# Side-chain changes in a minibinder against a polymerase nucleotidyl transferase domain-containing protein

The target is a polymerase nucleotidyl transferase domain-containing protein.

Target sequence: MAMTEEGLIEEAGRRLTAAAPDADIILFGSRARGEARPDSDLDLLVIEPDFARRGEEYGRLRKELRGLDVAIDLVIYRRREAEEWGDVPGSFLNRVLGEGRVLAGT

Starting binder sequence: MSEREKRLKEIFDKGLAKIKQARKAVYALVGELGSKASDEDNAWFDALIYQLDIMTAELQEAYMKALQ

In silico complex, binder last:
Amino acid sequence: MAMTEEGLIEEAGRRLTAAAPDADIILFGSRARGEARPDSDLDLLVIEPDFARRGEEYGRLRKELRGLDVAIDLVIYRRREAEEWGDVPGSFLNRVLGEGRVLAGT
Amino acid sequence: MSEREKRLKEIFDKGLAKIKQARKAVYALVGELGSKASDEDNAWFDALIYQLDIMTAELQEAYMKALQ
Repeated sequence: MAMTEEGLIEEAGRRLTAAAPDADIILFGSRARGEARPDSDLDLLVIEPDFARRGEEYGRLRKELRGLDVAIDLVIYRRREAEEWGDVPGSFLNRVLGEGRVLAGT
Repeated sequence: MSEREKRLKEIFDKGLAKIKQARKAVYALVGELGSKASDEDNAWFDALIYQLDIMTAELQEAYMKALQ
């Protein structure tokens, strides 16, 4: 039985929280703005305290999202990077934090 | 909103969409390399993400100046 949009969002959040329990997980983009079409990406931002290698960490988290029936747009940031950009007007992080829906974290 | 303001917003939104596509491409390539990426490759990935962040902020700045 196919999952609803909210079911997909909640399941993605659950999987990412299990893999990165100290992360903030934020839905952004058209689905967070209420403008999504059925074929829109599921846009997810994960802000972790830190990670050593972006390539390995991205792959680790991306693997956890396999099997969801939706195109995934996953972006990861270290907290120091998010703190650098979060208050810069018009930056990617500033926009995501302004429009996004927190799925996990503080 | 004036016709000029509508046109400038459309230009700006198209720019943001193109930067989003570039970011997606960077992460797709990052994912393809995964653990095969060297420390130098990962430093380069970090630099690319930083440059996209700069581009996004600078595009906003240019848009705001054009609205004046």

All structures here are computer models, and every effect on binding is predicted from them rather than measured.

## Step 1: D53Y

When D53Y is introduced into the starting binder, the predicted complex is far weaker. D53, on the binder's second helix, lies against target Y77 and W85 and hydrogen-bonds to both. With tyrosine, the binder cannot be placed reliably, perhaps because the ring is too large for this site. The starting sequence remains the template, the best design so far, on which each change is made.

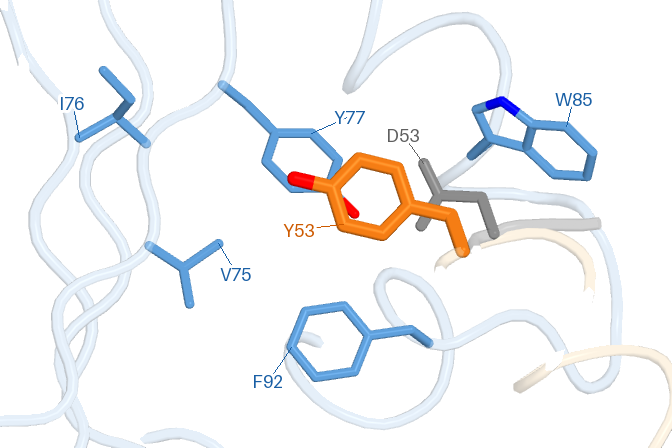
Binder change D53Y near target Y77, W85 and F92, with the old side chain gray, the new one orange and target residues blue. Dashes in these pictures mark polar contacts in a single prediction; the text counts only contacts that most of the models share.

## Step 2: V30N

Checked in silico, V30N looks like a large downgrade. Valine, on the binder's first helix, rests against target G55 and Y58. Asparagine hydrogen-bonds to the G55 backbone but leaves Y58, and the binder shifts, breaking the salt bridge from its K24 to target D41. The polar bond seems a poor exchange for nonpolar contact, and V30 stays.

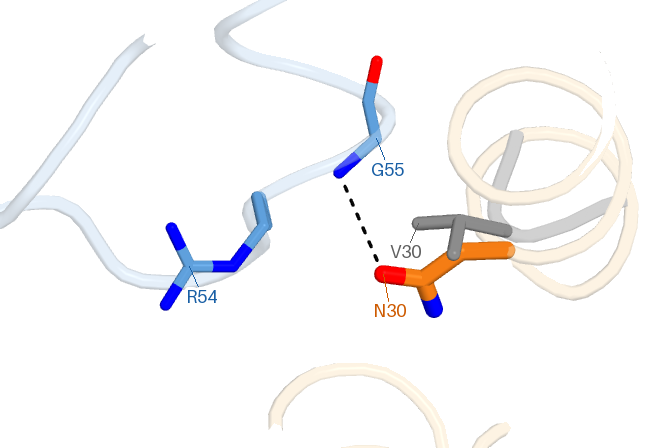
V30N near target R54 and G55, with the old binder laid onto the new pose.

## Step 3: D53P

Predicted binding after D53P is much weaker. Proline still touches target W85 but loses the hydrogen bonds to it and to Y77, while binder Y27 loses its bond to target R54. Lacking an amide hydrogen, proline may also strain the helix. The template keeps D53.

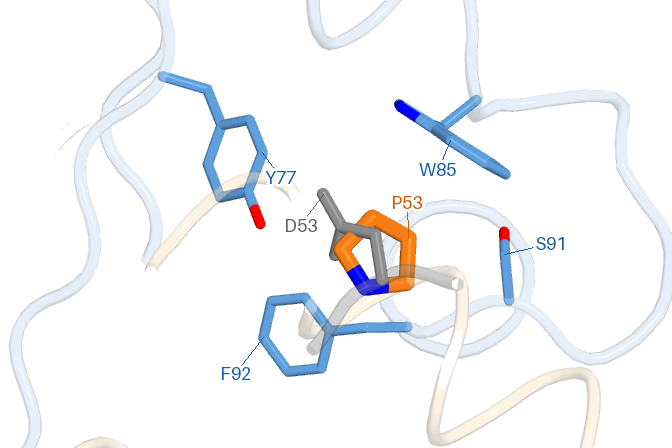
D53P with target Y77, W85, S91 and F92.

## Step 4: R23L

The computed effect of R23L on binding is about neutral. Arginine, on the first helix, lies against target V75 and F92, whereas leucine reaches only F92. Binder K24 gains a salt bridge to target D73, and binder D53 loses its hydrogen bond to target W85. These differences may roughly cancel, and the change is not carried forward.

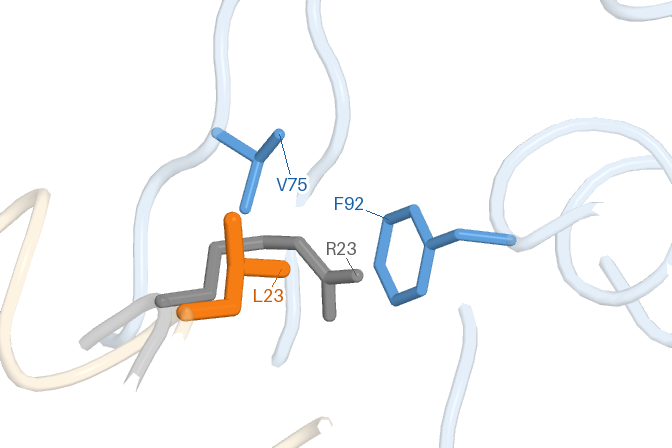
R23L beside target V75 and F92.

## Step 5: T56Q

T56Q is predicted to stabilize the complex. Threonine, on the second helix, contacts target S91. The longer glutamine keeps that contact, reaches target F92 and hydrogen-bonds to the backbone of target G90. Its length and polar tip appear to suit this loop, and Q56 enters the template.

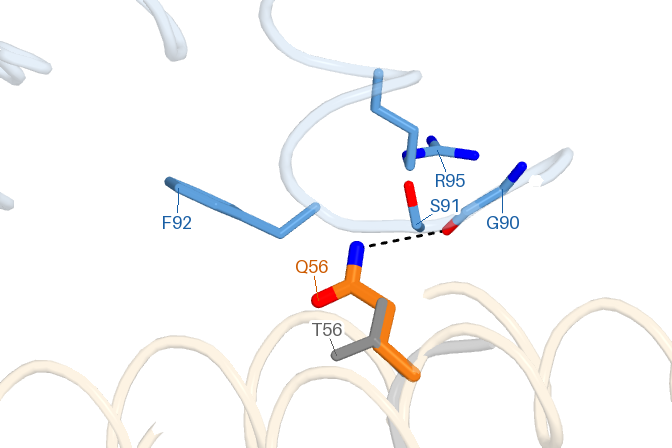
T56Q with target G90, S91, F92 and R95.

## Step 6: Q56F

When Q56F is introduced, the modelled complex is weaker. Phenylalanine lies against target S91, F92 and R95 but cannot hydrogen-bond to the G90 backbone. Added nonpolar surface apparently does not make up for the amide, so Q56 is retained.

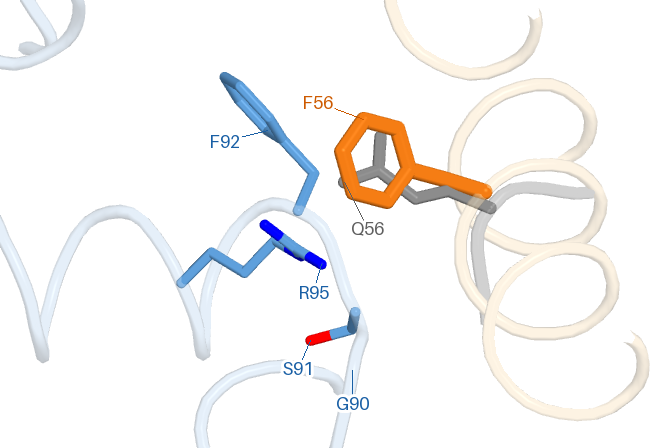
Q56F with target G90, S91, F92 and R95.

## Step 7: D46S

In silico, D46S looks like a severe downgrade. Aspartate, on the second helix, forms salt bridges with target R54 and R78, despite the like charge of target E81 nearby. The serine variant yields no dependable binding arrangement, probably because a short, neutral side chain cannot hold those arginines. D46 stays.

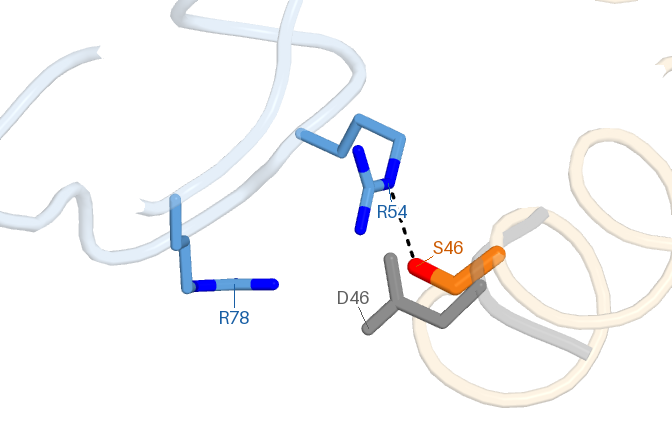
D46S near target R54 and R78.

## Step 8: G34N

Binding after G34N is expected to be about the same. This glycine, in the loop between the binder's helices, only grazes target G55 and E56. Asparagine brushes the same residues and target G59 without forming a firm contact. The template keeps glycine.

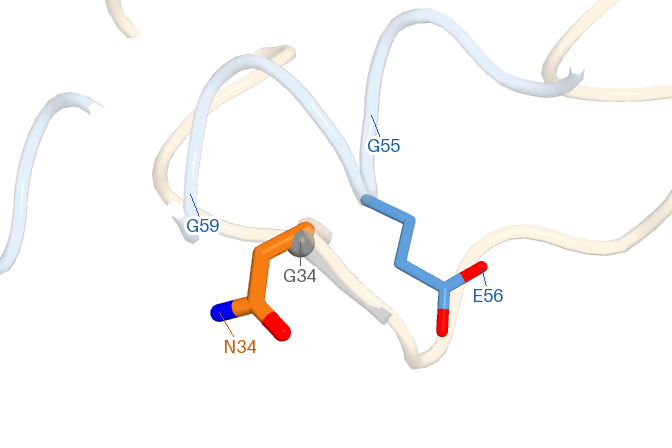
G34N near target G55, E56 and G59.

## Step 9: R23K

The predicted effect of R23K is strongly detrimental. Arginine contacts target V75 and F92, but with lysine the binder's placement is too uncertain to assign contacts. Since lysine keeps the charge and neutral leucine is tolerated, shape may matter more than charge here. R23 remains.

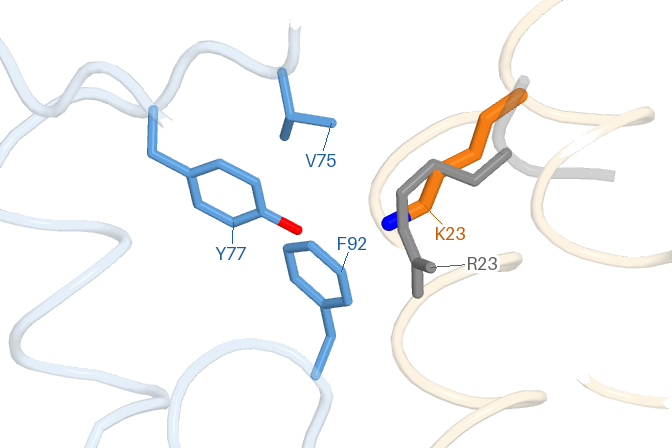
R23K with target V75, Y77 and F92.

## Step 10: V30A

V30A destabilizes the modelled complex. In this template valine touches target Y58, whereas alanine merely skims target G55. Binder N42 also loses its hydrogen bonds to the target backbone at R54 and G55. As with asparagine, lost contact with Y58 is a plausible cause, and valine is kept.

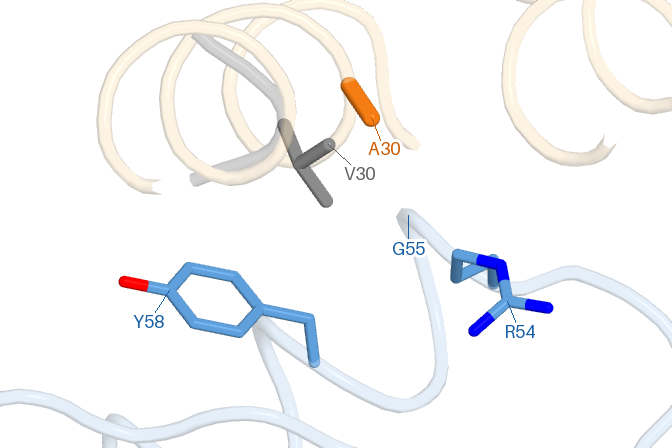
V30A with target R54, G55 and Y58.

## Step 11: I54W

With I54W introduced, the computed complex is far weaker. Isoleucine, on the second helix, sits against target W85. Tryptophan instead meets target G90 and S91, and the binder moves, separating its R23 from target F92 and its K24 from target D41. The indole seems too bulky for the original fit, so I54 stays.

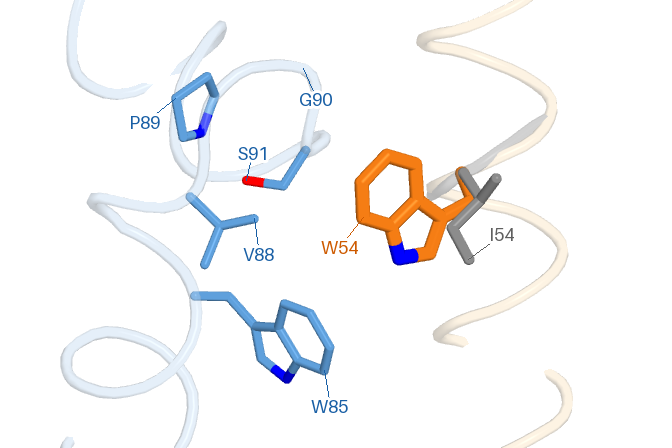
I54W near target W85, G90 and S91, with the old binder superimposed on the new pose.

## Step 12: E61A

Checked computationally, E61A looks like an upgrade. Neither residue at this second-helix position touches the target steadily, and the only contact gained is a distant one, between binder V30 and target R54. Alanine's preference for helices or the removal of a negative charge could help, but the contacts do not explain the result. A61 joins the template.

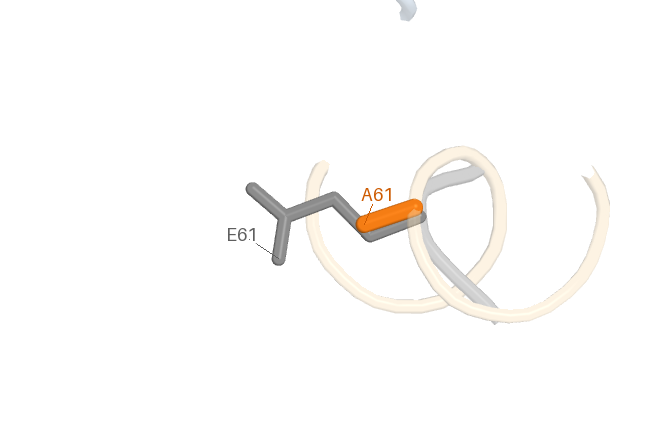
E61A, with no target residue close enough to be drawn.

## Step 13: N42L

Modelled binding after N42L is much weaker. Asparagine, early in the second helix, rests against target R53 and hydrogen-bonds to the backbone of target R54 and G55. Leucine is similar in size and keeps the R53 contact, but its side chain cannot form those bonds, which likely accounts for the loss. N42 is retained.

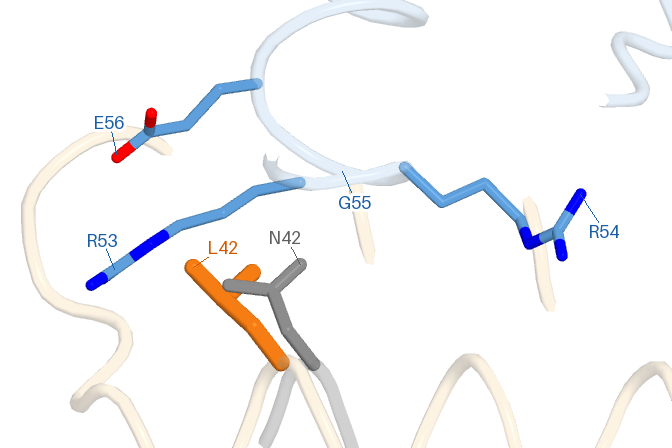
N42L with target R53, R54, G55 and E56.

## Step 14: Q60Y

The effect of Q60Y on binding is predicted to be favorable. Glutamine, late in the second helix, touches target G90. Tyrosine covers both P89 and G90, and binder Q56 recovers its hydrogen bond to the G90 backbone, which comes and goes between models. Aromatic rings often stack well against proline, which may explain the gain. Y60 is carried forward.

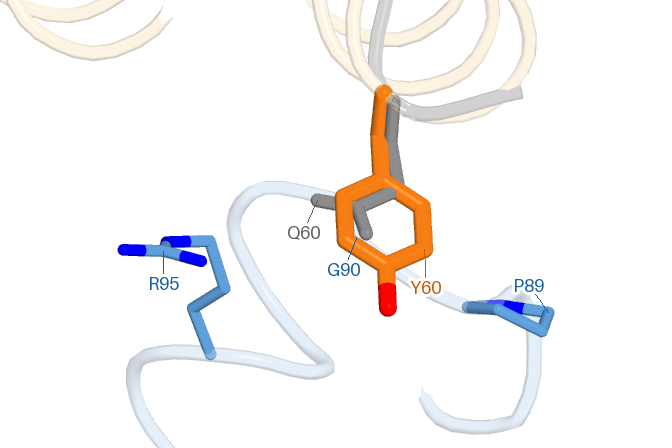
Q60Y near target P89, G90 and R95.

## Step 15: G34L

G34L is computed to destabilize the complex. Like glycine, leucine makes only glancing contact around target G55 and E56, while neighboring binder S35 loses its contact with E56. Asparagine is tolerated here, so the loop may be sensitive to leucine's nonpolar bulk without strictly needing glycine. G34 stays.

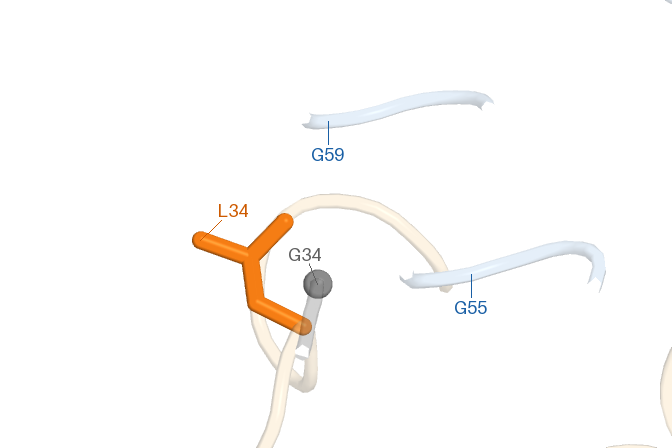
G34L near target G55 and G59.

## Step 16: D53L

When D53L is introduced, the predicted complex is much weaker. Leucine touches target V75 and Y77, but aspartate's hydrogen bonds to Y77 and W85 disappear and the binder shifts. Together with the tyrosine and proline variants, this suggests that the site needs a compact hydrogen-bond acceptor despite its aromatic surroundings. D53 remains.

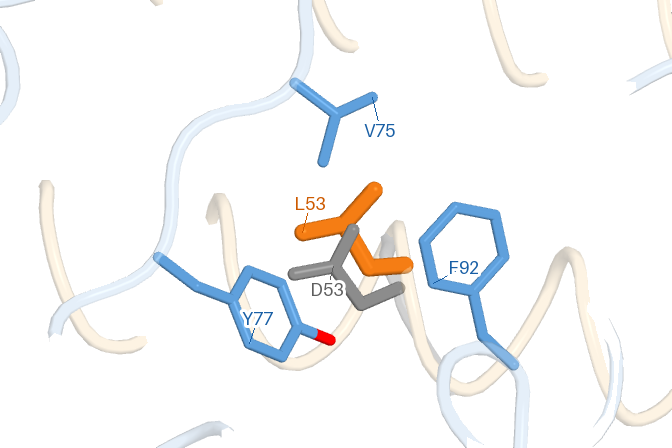
D53L with target V75, Y77 and F92, the old binder overlaid on the new pose.

## Step 17: N42Y

Examined in silico, N42Y looks like a major downgrade. Tyrosine spreads over target R53, G55 and E56 but lacks asparagine's hydrogen bonds to the target backbone. As with leucine at this position, binder V30 also parts from target R54 and Y58. Broader contact seems no substitute for a well-placed amide, and the template keeps N42.

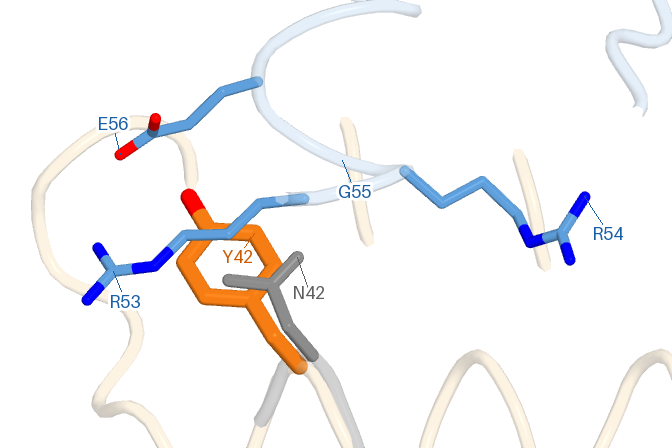
N42Y with target R53, R54, G55 and E56.

## Step 18: R23M

Binding after R23M is predicted to be weaker. Methionine gives up arginine's contacts with target V75 and F92 and only brushes target Y77. Binder Q56 also loses its bond to target G90. Arginine and leucine both reach F92, so that contact may be what this position supplies. R23 is kept.

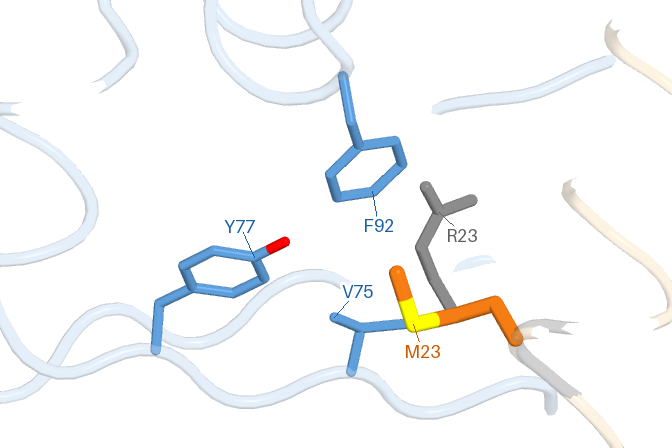
R23M near target V75, Y77 and F92.

## Step 19: A37L

The computed outcome of A37L is a less stable complex. Either residue at this loop position hydrogen-bonds to target R53 through its own backbone, so the larger side chain adds no contact. Binder V30 loses touch with target R54 and Y58, hinting at an indirect cost whose cause is unclear. A37 stays.

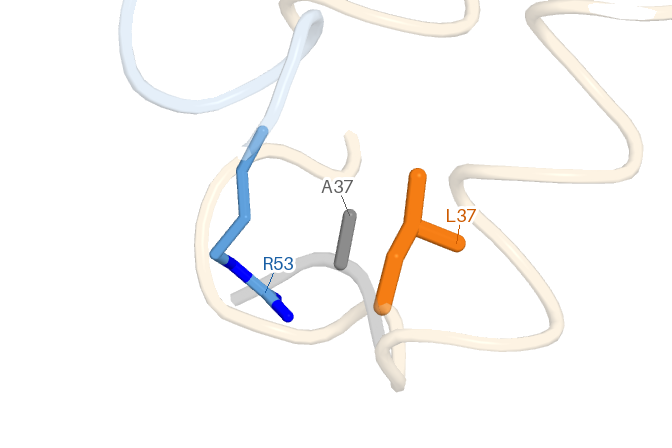
A37L beside target R53.

## The best design in the series

The top-ranked variant carries T56Q, E61A and Q60Y. Its interface is modelled with confidence, and it is predicted to bind far better than the starting design.

Final binder sequence: MSEREKRLKEIFDKGLAKIKQARKAVYALVGELGSKASDEDNAWFDALIYQLDIMQAELYAAYMKALQ

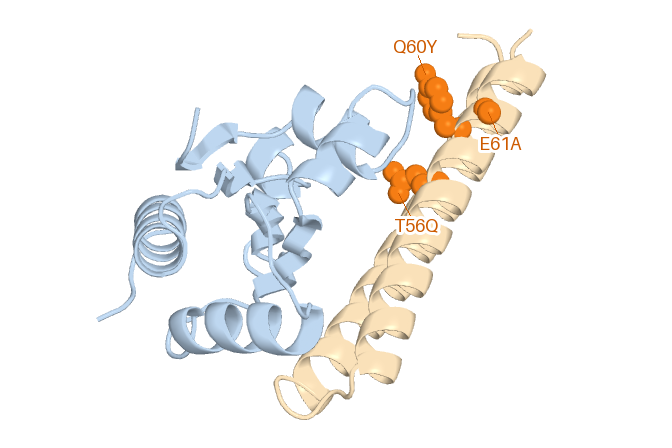
The whole final complex, with the target pale blue, the binder pale orange and the side chains that differ from the start as orange spheres.

## What this target wants from a binder

The predictions favor compact polar anchors on the binder's second helix: asparagine at 42 for the target backbone at R54 and G55, aspartate at 46 for target R54 and R78, and aspartate at 53 for target Y77 and W85. Every replacement tried at these positions carries a large predicted cost. Farther along, the models prefer glutamine at 56 and tyrosine at 60 against the target's P89–S91 loop, and alanine over glutamate at 61, outside the interface.

On the first helix, they favor valine at 30 against target Y58, and arginine or leucine at 23 against target F92. Binder K20, K24 and D39 form salt bridges with target D43, D41 and R53 respectively, and binder Y27 hydrogen-bonds to target R54 and the I76 backbone, although no step tests these positions.

The predictions argue against lysine or methionine at binder position 23, alanine or asparagine at 30, tryptophan in place of isoleucine at 54, and leucine at loop positions 34 and 37. Above all, they disfavor trading a well-placed hydrogen bond for nonpolar bulk.